Student: A glutamate sits among the tyrosines of a helix on our target, a TusE/DsrC/DsvC family sulfur relay protein from Thermodesulfobacteriota. The binder is a nanobody.

The target sequence is: MTSIESTGQPALILCTEDGTEIEFDEEGYFMDETQWSEAVCRKLAAQCGLTEMQDQHWKVLYAYREFYAYNGRAPLNKHLKSATGMSVLEMERLFPGGLKNGARRLCGLPNPKTCQ

The starting nanobody is: QLQLVESGGGLVQAGGSMRLSCAASRNIRYSMMGWHRQAPGKQRELVAKIFLRSPDYADSVKGRFTISRDNTKNTVYLQMNSLKVEDTAVYYCAAVALETLSKYWGQGTQVTVSS

In silico complex, binder last:
């Protein structure tokens, strides 16, 4: 089995309308979290089949960002439930890839493996 | 980019009530809003914060203070009841713009509780 080594280079680049290049790691997380915006988020969501962002989507994504801003770490499902008023199942159904593999990437927080 | 203006402070007797207001220069629907206070010689401390409809309070003010928001007026409020002399401080409105994670502060409003 041949492994492809990552050298820390971006695995994906998204160009915005103003020509800004946004870099993502090999797992699809922002390398520079300050580059997150609703516009960038919409582009990423469309790539996974979520072509129309509704208020419920933004509620969940901003619940992630709020918890991170206050605590310095990503929320657990119980924190998301409390903030949004939705069940875990409801939130999982909103995103292709659910919470862990969908919303967690779309919310713009850093890769959990880097623990930053 | 986001400006916060506090109002409503002043002098109040112990046991009394006061409401602080914080007007934001733009939409605060997806902002974490809060009130902090700084008494003379002490560090600034969080008093209350609110995101969407979920408030959170410092233990020292639970049951006496209520944070609320009116998104149509871009305003957050702090209702302070059963005021104590130790509540005397400069109260600051704070916001975290959750799109950028940037923090913003108001200029502060003095609350003085006399015995």
């Amino acid at each position: 089995m041949t492994s492809i080594e990552s050298t820390g280079q971006p695995a994906l680049i998204l160009c915005t309308e103003d020509g800004t290049e946004i870099e993502f790691d090999e797992e699809g997380y922002f390398m520079d979290e300050t580059q997150w915006s609703e516009a960038v988020c919409r582009k990423l969501a469309a790539q996974c089949g979520l072509t129309e962002m509704q208020d419920q989507h933004w509620k969940v994504l901003y619940a992630y960002r709020e918890f991170y801003a206050y605590n310095g770490r990503a929320p657990l499902n119980k924190h998301l439930k409390s903030a949004t008023g939705m069940s875990v199942l409801e939130m999982e159904r909103l995103f292709p890839g659910g919470l862990k593999n969908g919303a967690r990437r779309l919310c713009g927080l850093p890769n959990p493996k880097t623990c930053q | 980019q986001l400006q916060l203006v506090e109002s409503g402070g002043g002098l109040v007797q112990a046991g009394g009530s006061m409401r602080l207001s914080c007007a934001a220069s733009r939409n605060i629907r997806y902002s974490m809003m809060g009130w902090h206070r700084q008494a003379p010689g002490k560090q600034r401390e969080l008093v209350a914060k609110i995101f969407l409809r979920s408030p959170d309070y410092a233990d020292s003010v639970k049951g006496r203070f209520t944070i609320s928001r009116d998104n149509t007026k871009n305003t957050v409020y702090l209702q302070m009841n059963s005021l104590k002399v130790e509540d005397t401080a400069v109260y600051y409105c704070a916001a975290v713009a959750l799109e950028t994670l940037s923090k913003y502060w108001g200029q502060g409003t003095q609350v003085t509780v006399s015995s």

How does it meet that glutamate?

Tutor: All the structures and binding outcomes here come from computation rather than measurement. Numbering runs sequentially along each chain, without an antibody scheme. The glutamate is target Glu66, which forms a salt bridge with binder Lys49 and touches binder Met32, Phe51 and Leu98. One turn away, target Tyr62 lies against binder Tyr30, Phe51 and Leu98, so all three CDR loops converge here.

Student: Is p.Leu98Ile with p.Leu101Arg likely to make the binder stickier?

Tutor: No, it is predicted to be less sticky. In CDR3, Leu98 rests against target Tyr62 and Glu66, with a backbone hydrogen bond to Arg65, while Leu101 only grazes target Arg65 and Ala69. This candidate has no reliable pose. Isoleucine's branching may fit poorly, or the new arginine may repel target Arg65, but their effects cannot be separated.

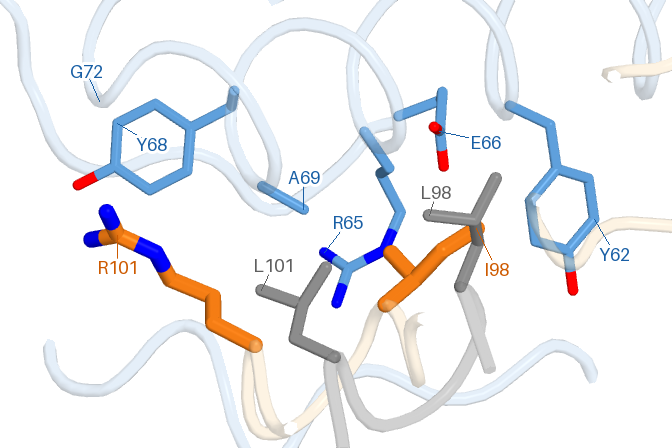
Binder mutations p.Leu98Ile and p.Leu101Arg near target Tyr62, Arg65, Glu66 and Ala69, with old side chains gray, new ones orange and target residues blue. Here and below, any dashes link polar atoms that lie close in one sampled model; the text counts only contacts that most of the models share.

Student: Is the binder improved by p.Tyr30Phe with p.Glu99Met?

Tutor: It appears not; predicted binding worsens. Tyr30 in CDR1 lies against target Trp58, Lys59 and Tyr62. Glu99 in CDR3 touches target Trp36 and Ser37 and hydrogen-bonds to the backbone of Glu38, despite their like charges. The new contacts are uncertain. Both mutations remove polar groups, and either loss could matter.

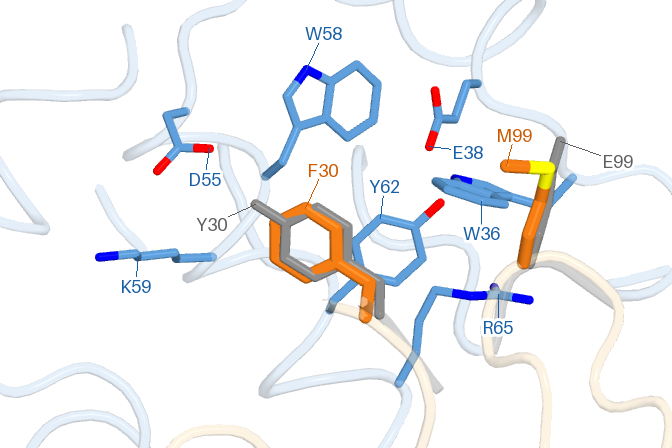
Mutations p.Tyr30Phe and p.Glu99Met with target Trp36, Glu38, Trp58, Lys59 and Tyr62.

Student: Could p.Lys49Leu with p.Leu98Phe boost affinity?

Tutor: No, the pair is expected to reduce binding. Leucine cannot keep the salt bridge from Lys49 in CDR2 to target Glu66, and phenylalanine may crowd the space beside target Tyr62. The candidate cannot be placed confidently, and neither mutation can be singled out.

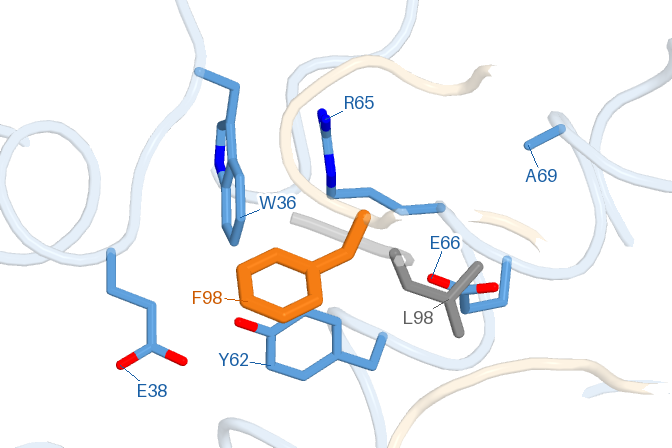
Mutation p.Leu98Phe beside target Tyr62, Arg65 and Glu66.

Student: Does p.Arg29Lys make the binder stickier?

Tutor: No, it is modelled as about equally sticky. Either residue at this CDR1 position forms a salt bridge with target Asp55, suggesting that the positive charge is enough. Elsewhere, binder Leu101 settles against target Arg65, while binder Glu99 loses its contact with target Ser37 and its hydrogen bond to Glu38. The starting sequence remains the best design so far.

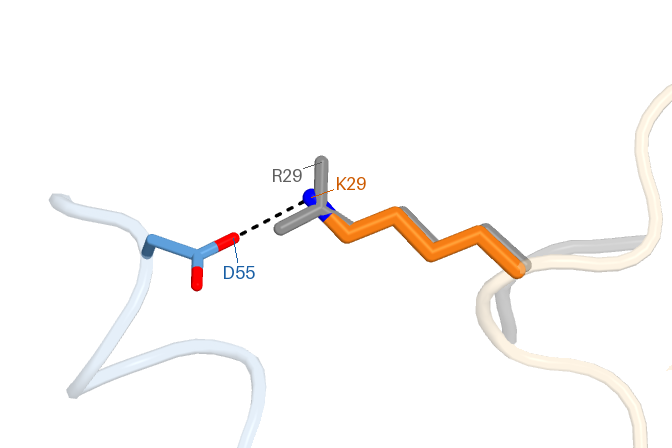
Mutation p.Arg29Lys beside target Asp55.

Student: Is binding lost with p.Leu98Asp?

Tutor: Yes, predicted binding declines, and no dependable pose emerges. Leucine offers a nonpolar surface to target Tyr62 and Glu66. Aspartate would shrink that surface and bring a negative charge near the glutamate, which plausibly explains the decline.

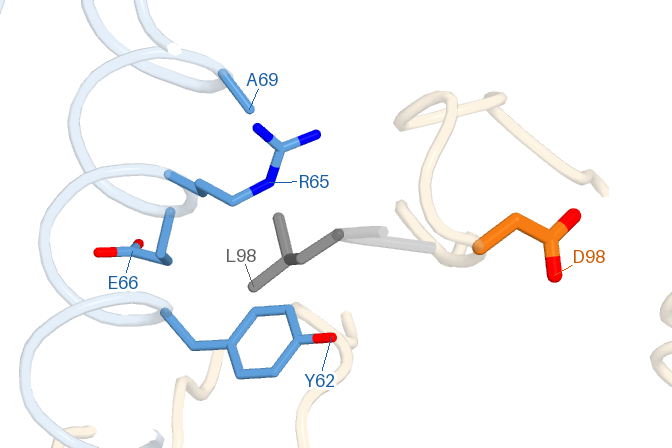
Mutation p.Leu98Asp laid onto the earlier design's pose, near target Tyr62, Arg65 and Glu66.

Student: What happens to binding if we go with p.Lys49Phe?

Tutor: It is predicted to weaken. Lysine pairs with target Glu66 and also leans against target Tyr70. A phenyl ring could in principle meet the tyrosine, but it has no charge to offer. Losing the salt bridge is the likely cost, though the new arrangement is unresolved.

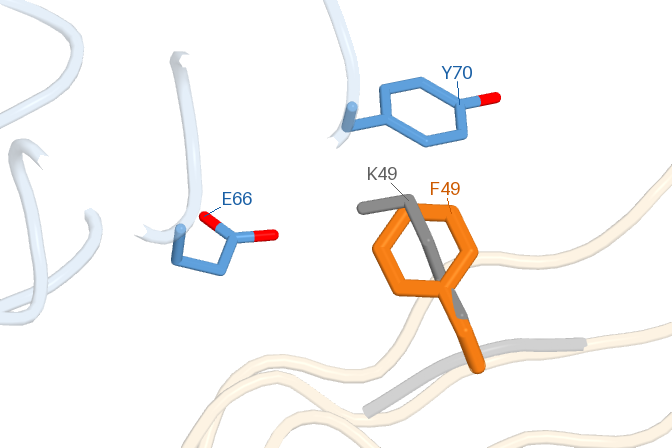
Mutation p.Lys49Phe overlaid on the earlier pose, with target Glu66 and Tyr70.

Student: Is p.Val96Trp likely to make the binder stickier?

Tutor: No, the prediction is for a less sticky binder. Val96 in CDR3 only brushes target Ala69. Tryptophan may be too bulky here, although there is no trustworthy pose to confirm that. A light contact does not always mean there is room to fill.

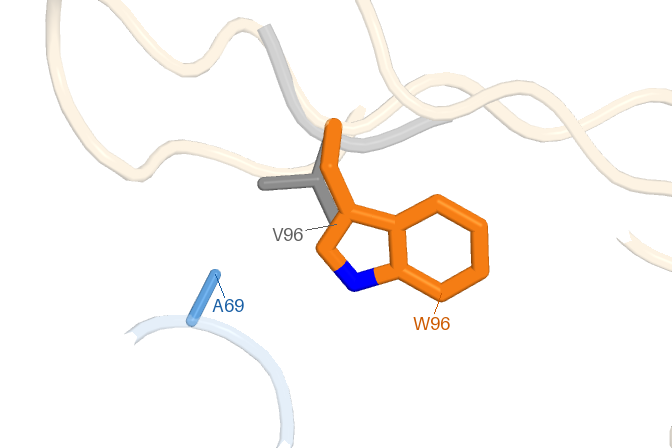
Mutation p.Val96Trp beside target Ala69.

Student: Is the binder improved by p.Leu52Val?

Tutor: It appears not; computed binding worsens. Leu52 in CDR2 rests on target Lys59, whose long hydrocarbon stem can suit a nonpolar partner. The shorter valine may fail to reach it, but its placement is uncertain. No mutation has been kept yet.

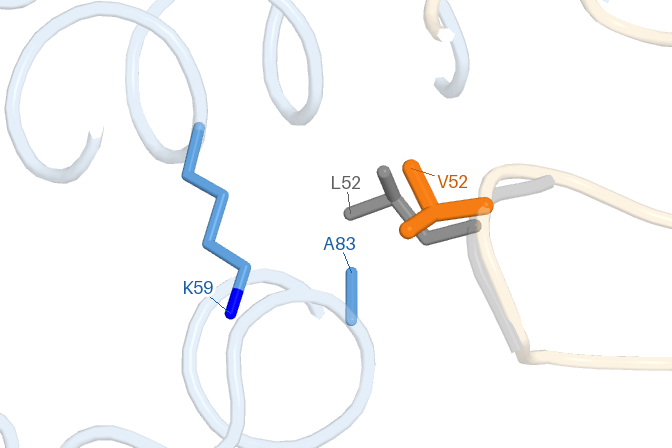
Mutation p.Leu52Val superimposed on the earlier pose, with target Lys59 and Ala83.

Student: Could p.Leu101Phe boost affinity?

Tutor: Yes, it is predicted to boost binding. Where leucine only skims target Arg65 and Ala69, phenylalanine sits against both and reaches Tyr68 too. Its broad ring probably covers this stretch of helix more fully. This candidate becomes the best design so far, and Phe101 is carried forward.

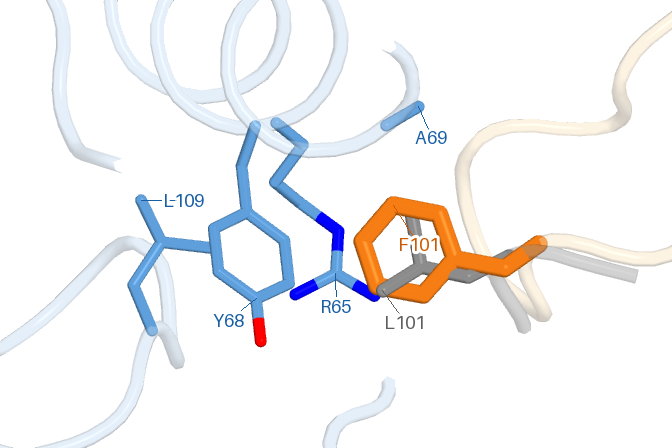
Mutation p.Leu101Phe with target Arg65, Tyr68, Ala69 and Leu109.

Student: Does adding p.Leu52Phe with p.Ser54Tyr make it stickier?

Tutor: No, it is modelled as far less sticky. Beforehand, binder Leu52 touches target Lys59, and binder Ser54 hydrogen-bonds to the backbone of target Ser82. Afterward, there is no convincing pose. Two added rings may overcrowd CDR2, though we cannot divide the blame between them.

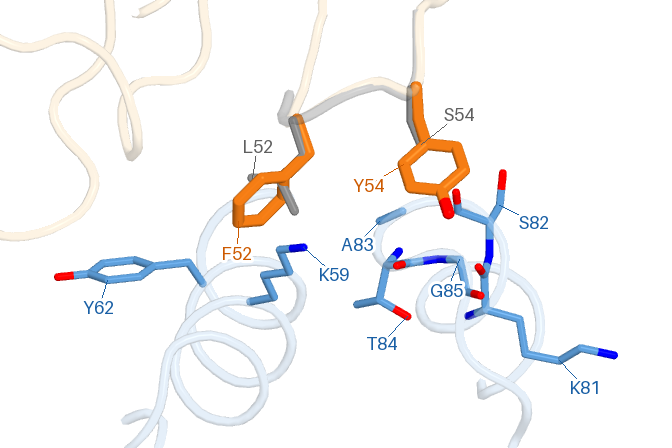
Mutations p.Leu52Phe and p.Ser54Tyr laid onto the earlier pose, near target Lys59, Ser82 and Ala83.

Student: Is binding lost with p.Val96Tyr?

Tutor: Yes, computed binding declines. In the best design so far, Val96 has no persistent contact with the target. Tyrosine does reach target Ala69, but binder Met32 loses touch with target Glu66. Together with the tryptophan result, this suggests that a large ring here disturbs its neighbors.

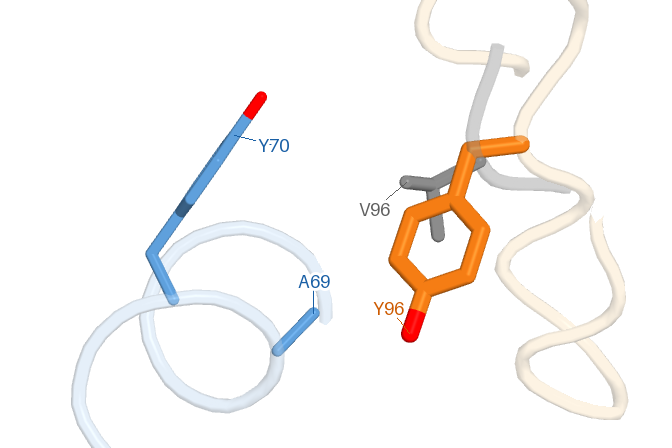
Mutation p.Val96Tyr beside target Ala69 and Tyr70.

Student: What happens if we go with p.Arg29Lys and p.Met32Ser together?

Tutor: Predicted binding improves greatly. Lys29 keeps the salt bridge to target Asp55. Also in CDR1, Met32 simply lies against target Glu66, whereas Ser32 touches and hydrogen-bonds to both Glu66 and Tyr70. A small hydroxyl seems well suited to those polar groups. Since p.Arg29Lys alone changes little in the starting design, serine probably drives the gain, though it is never tried by itself. Both mutations join Phe101 in the best design so far.

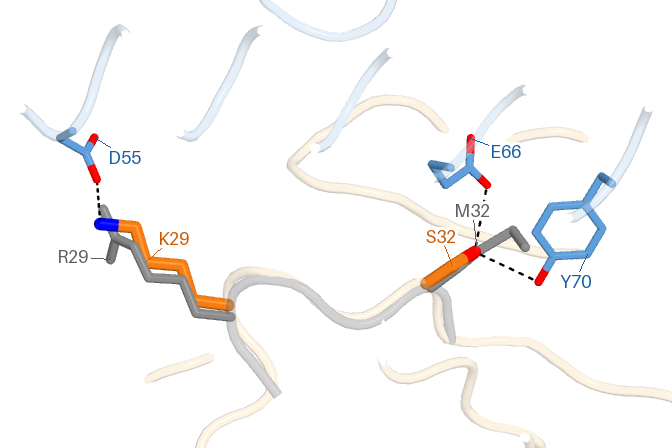
Mutations p.Arg29Lys and p.Met32Ser with target Asp55, Glu66 and Tyr70.

Student: On this background, is p.Leu52Val likely to make the binder stickier?

Tutor: No, it is again expected to be less sticky. Valine gives up leucine's contact with target Lys59 and only grazes Ala83. Binder Tyr30 also loses its hydrogen bond to the backbone of target Asp55, while binder Phe51 and Glu99 part from target Ala83 and Ser37, respectively. Leucine's reach may help seat the wider interface, and it stays.

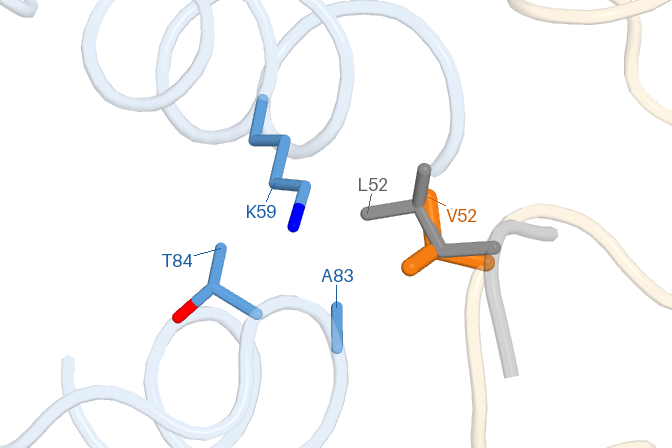
Mutation p.Leu52Val near target Lys59, Ala83 and Thr84.

Student: Is the binder improved by p.Ser54Arg?

Tutor: It appears not; predicted binding hardly changes. Ser54 now only brushes target Ser82 and Ala83. Arginine lies against both and against His79, hydrogen-bonding to His79 and Ser82. Binder Leu52 and Arg53 gain contacts around target Ala83, while binder Phe51 loses its own there. The added contacts do not explain the level outcome; perhaps restraining and desolvating arginine offsets them. Serine is kept.

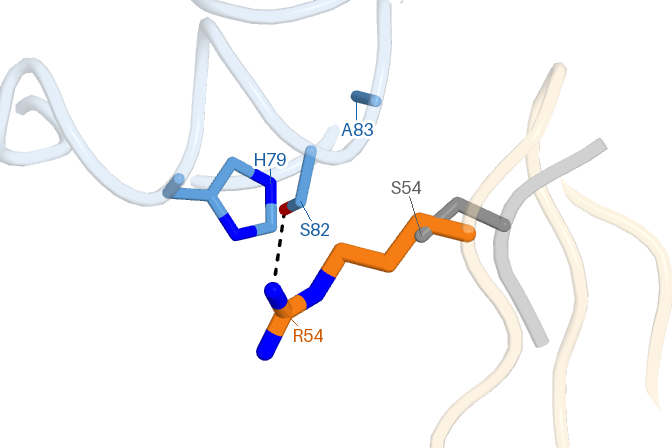
Mutation p.Ser54Arg with target His79, Ser82 and Ala83.

Student: Could p.Ser54Val with p.Phe101Tyr boost affinity?

Tutor: No, binding is expected to stay level. Valine makes firmer contact with target Ala83 than serine does. Tyrosine keeps the ring's contacts with target Arg65, Tyr68 and Ala69, adding a hydrogen bond to the Arg65 backbone. That bond may merely replace one with water, or the mutations may offset each other. Neither is kept.

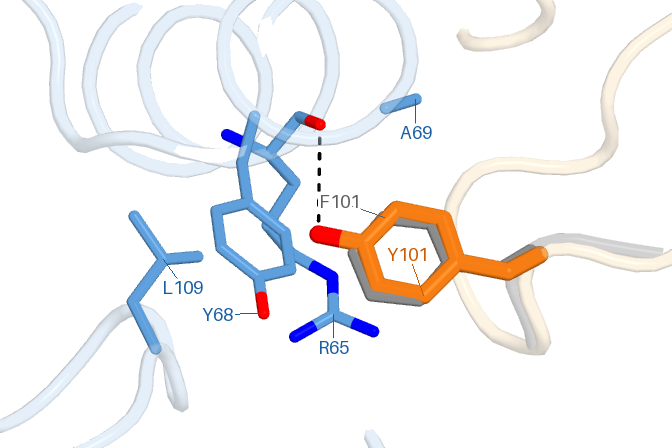
Mutation p.Phe101Tyr with target Arg65, Tyr68, Ala69 and Leu109.

Student: Does p.Leu98Asn make the binder stickier?

Tutor: No, it is predicted to be less sticky. Asparagine retains leucine's contacts with target Tyr62 and Glu66 and the backbone hydrogen bond to Arg65, and binder Glu99 newly touches target Tyr62. However, binder Ser32 loses both its hydrogen bonds and its packing against target Glu66. The cost therefore seems indirect, with the polar amide unsettling the arrangement around that glutamate.

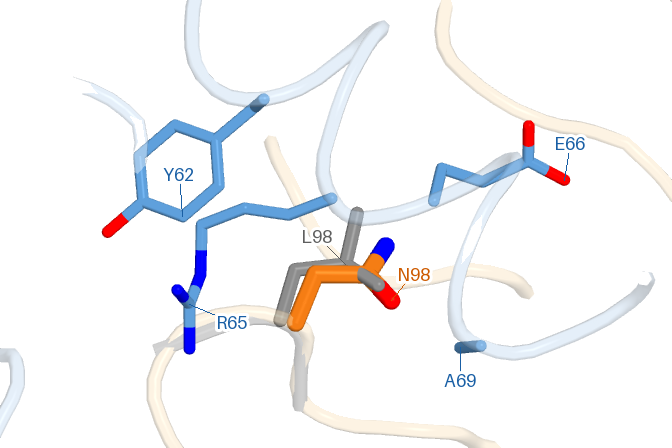
Mutation p.Leu98Asn beside target Tyr62, Arg65, Glu66 and Ala69.

Student: Which design comes out best overall?

Tutor: The one carrying p.Arg29Lys, p.Met32Ser and p.Leu101Phe. It is predicted to bind far better than the start, and its interface is modelled with confidence.

Its sequence is: QLQLVESGGGLVQAGGSMRLSCAASRNIKYSSMGWHRQAPGKQRELVAKIFLRSPDYADSVKGRFTISRDNTKNTVYLQMNSLKVEDTAVYYCAAVALETFSKYWGQGTQVTVSS

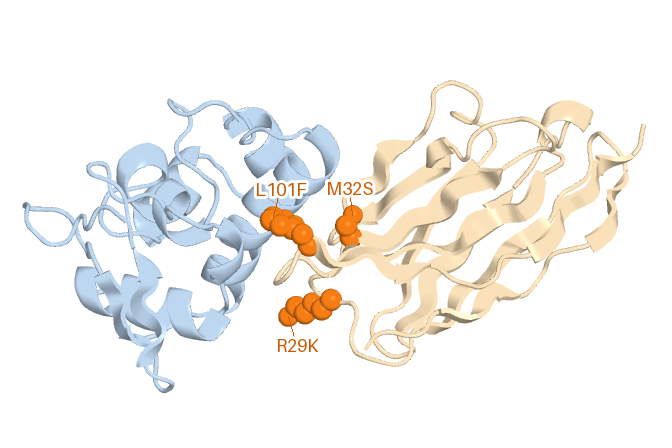
The whole final complex, with the target pale blue, the binder pale orange and side chains that differ from the start as orange spheres.

Student: So what does this target want from a binder?

Tutor: The predictions favor polar partners for target Glu66 and Tyr70: a positive lysine at binder position 49 and a small, hydrogen-bonding serine at 32. Around target Lys59 and Tyr62, they favor aromatic and nonpolar packing, supplied by binder Tyr30, Phe51, Leu52 and Leu98. An aromatic ring at binder position 101 covers target Arg65, Tyr68 and Ala69, and either lysine or arginine at 29 serves target Asp55. Binder Glu99 adds contacts from target Trp36 to Glu38, though its own contribution is never isolated.

The predictions argue against large rings at binder position 96, shortening Leu52, making position 98 polar, removing the charge at 49, or placing aromatics at 52 and 54 together. Extra contacts from position 54 bring no clear computed gain. The favored design extends its cover of the helix while keeping the salt bridge and hydrogen bonds around target Glu66 intact.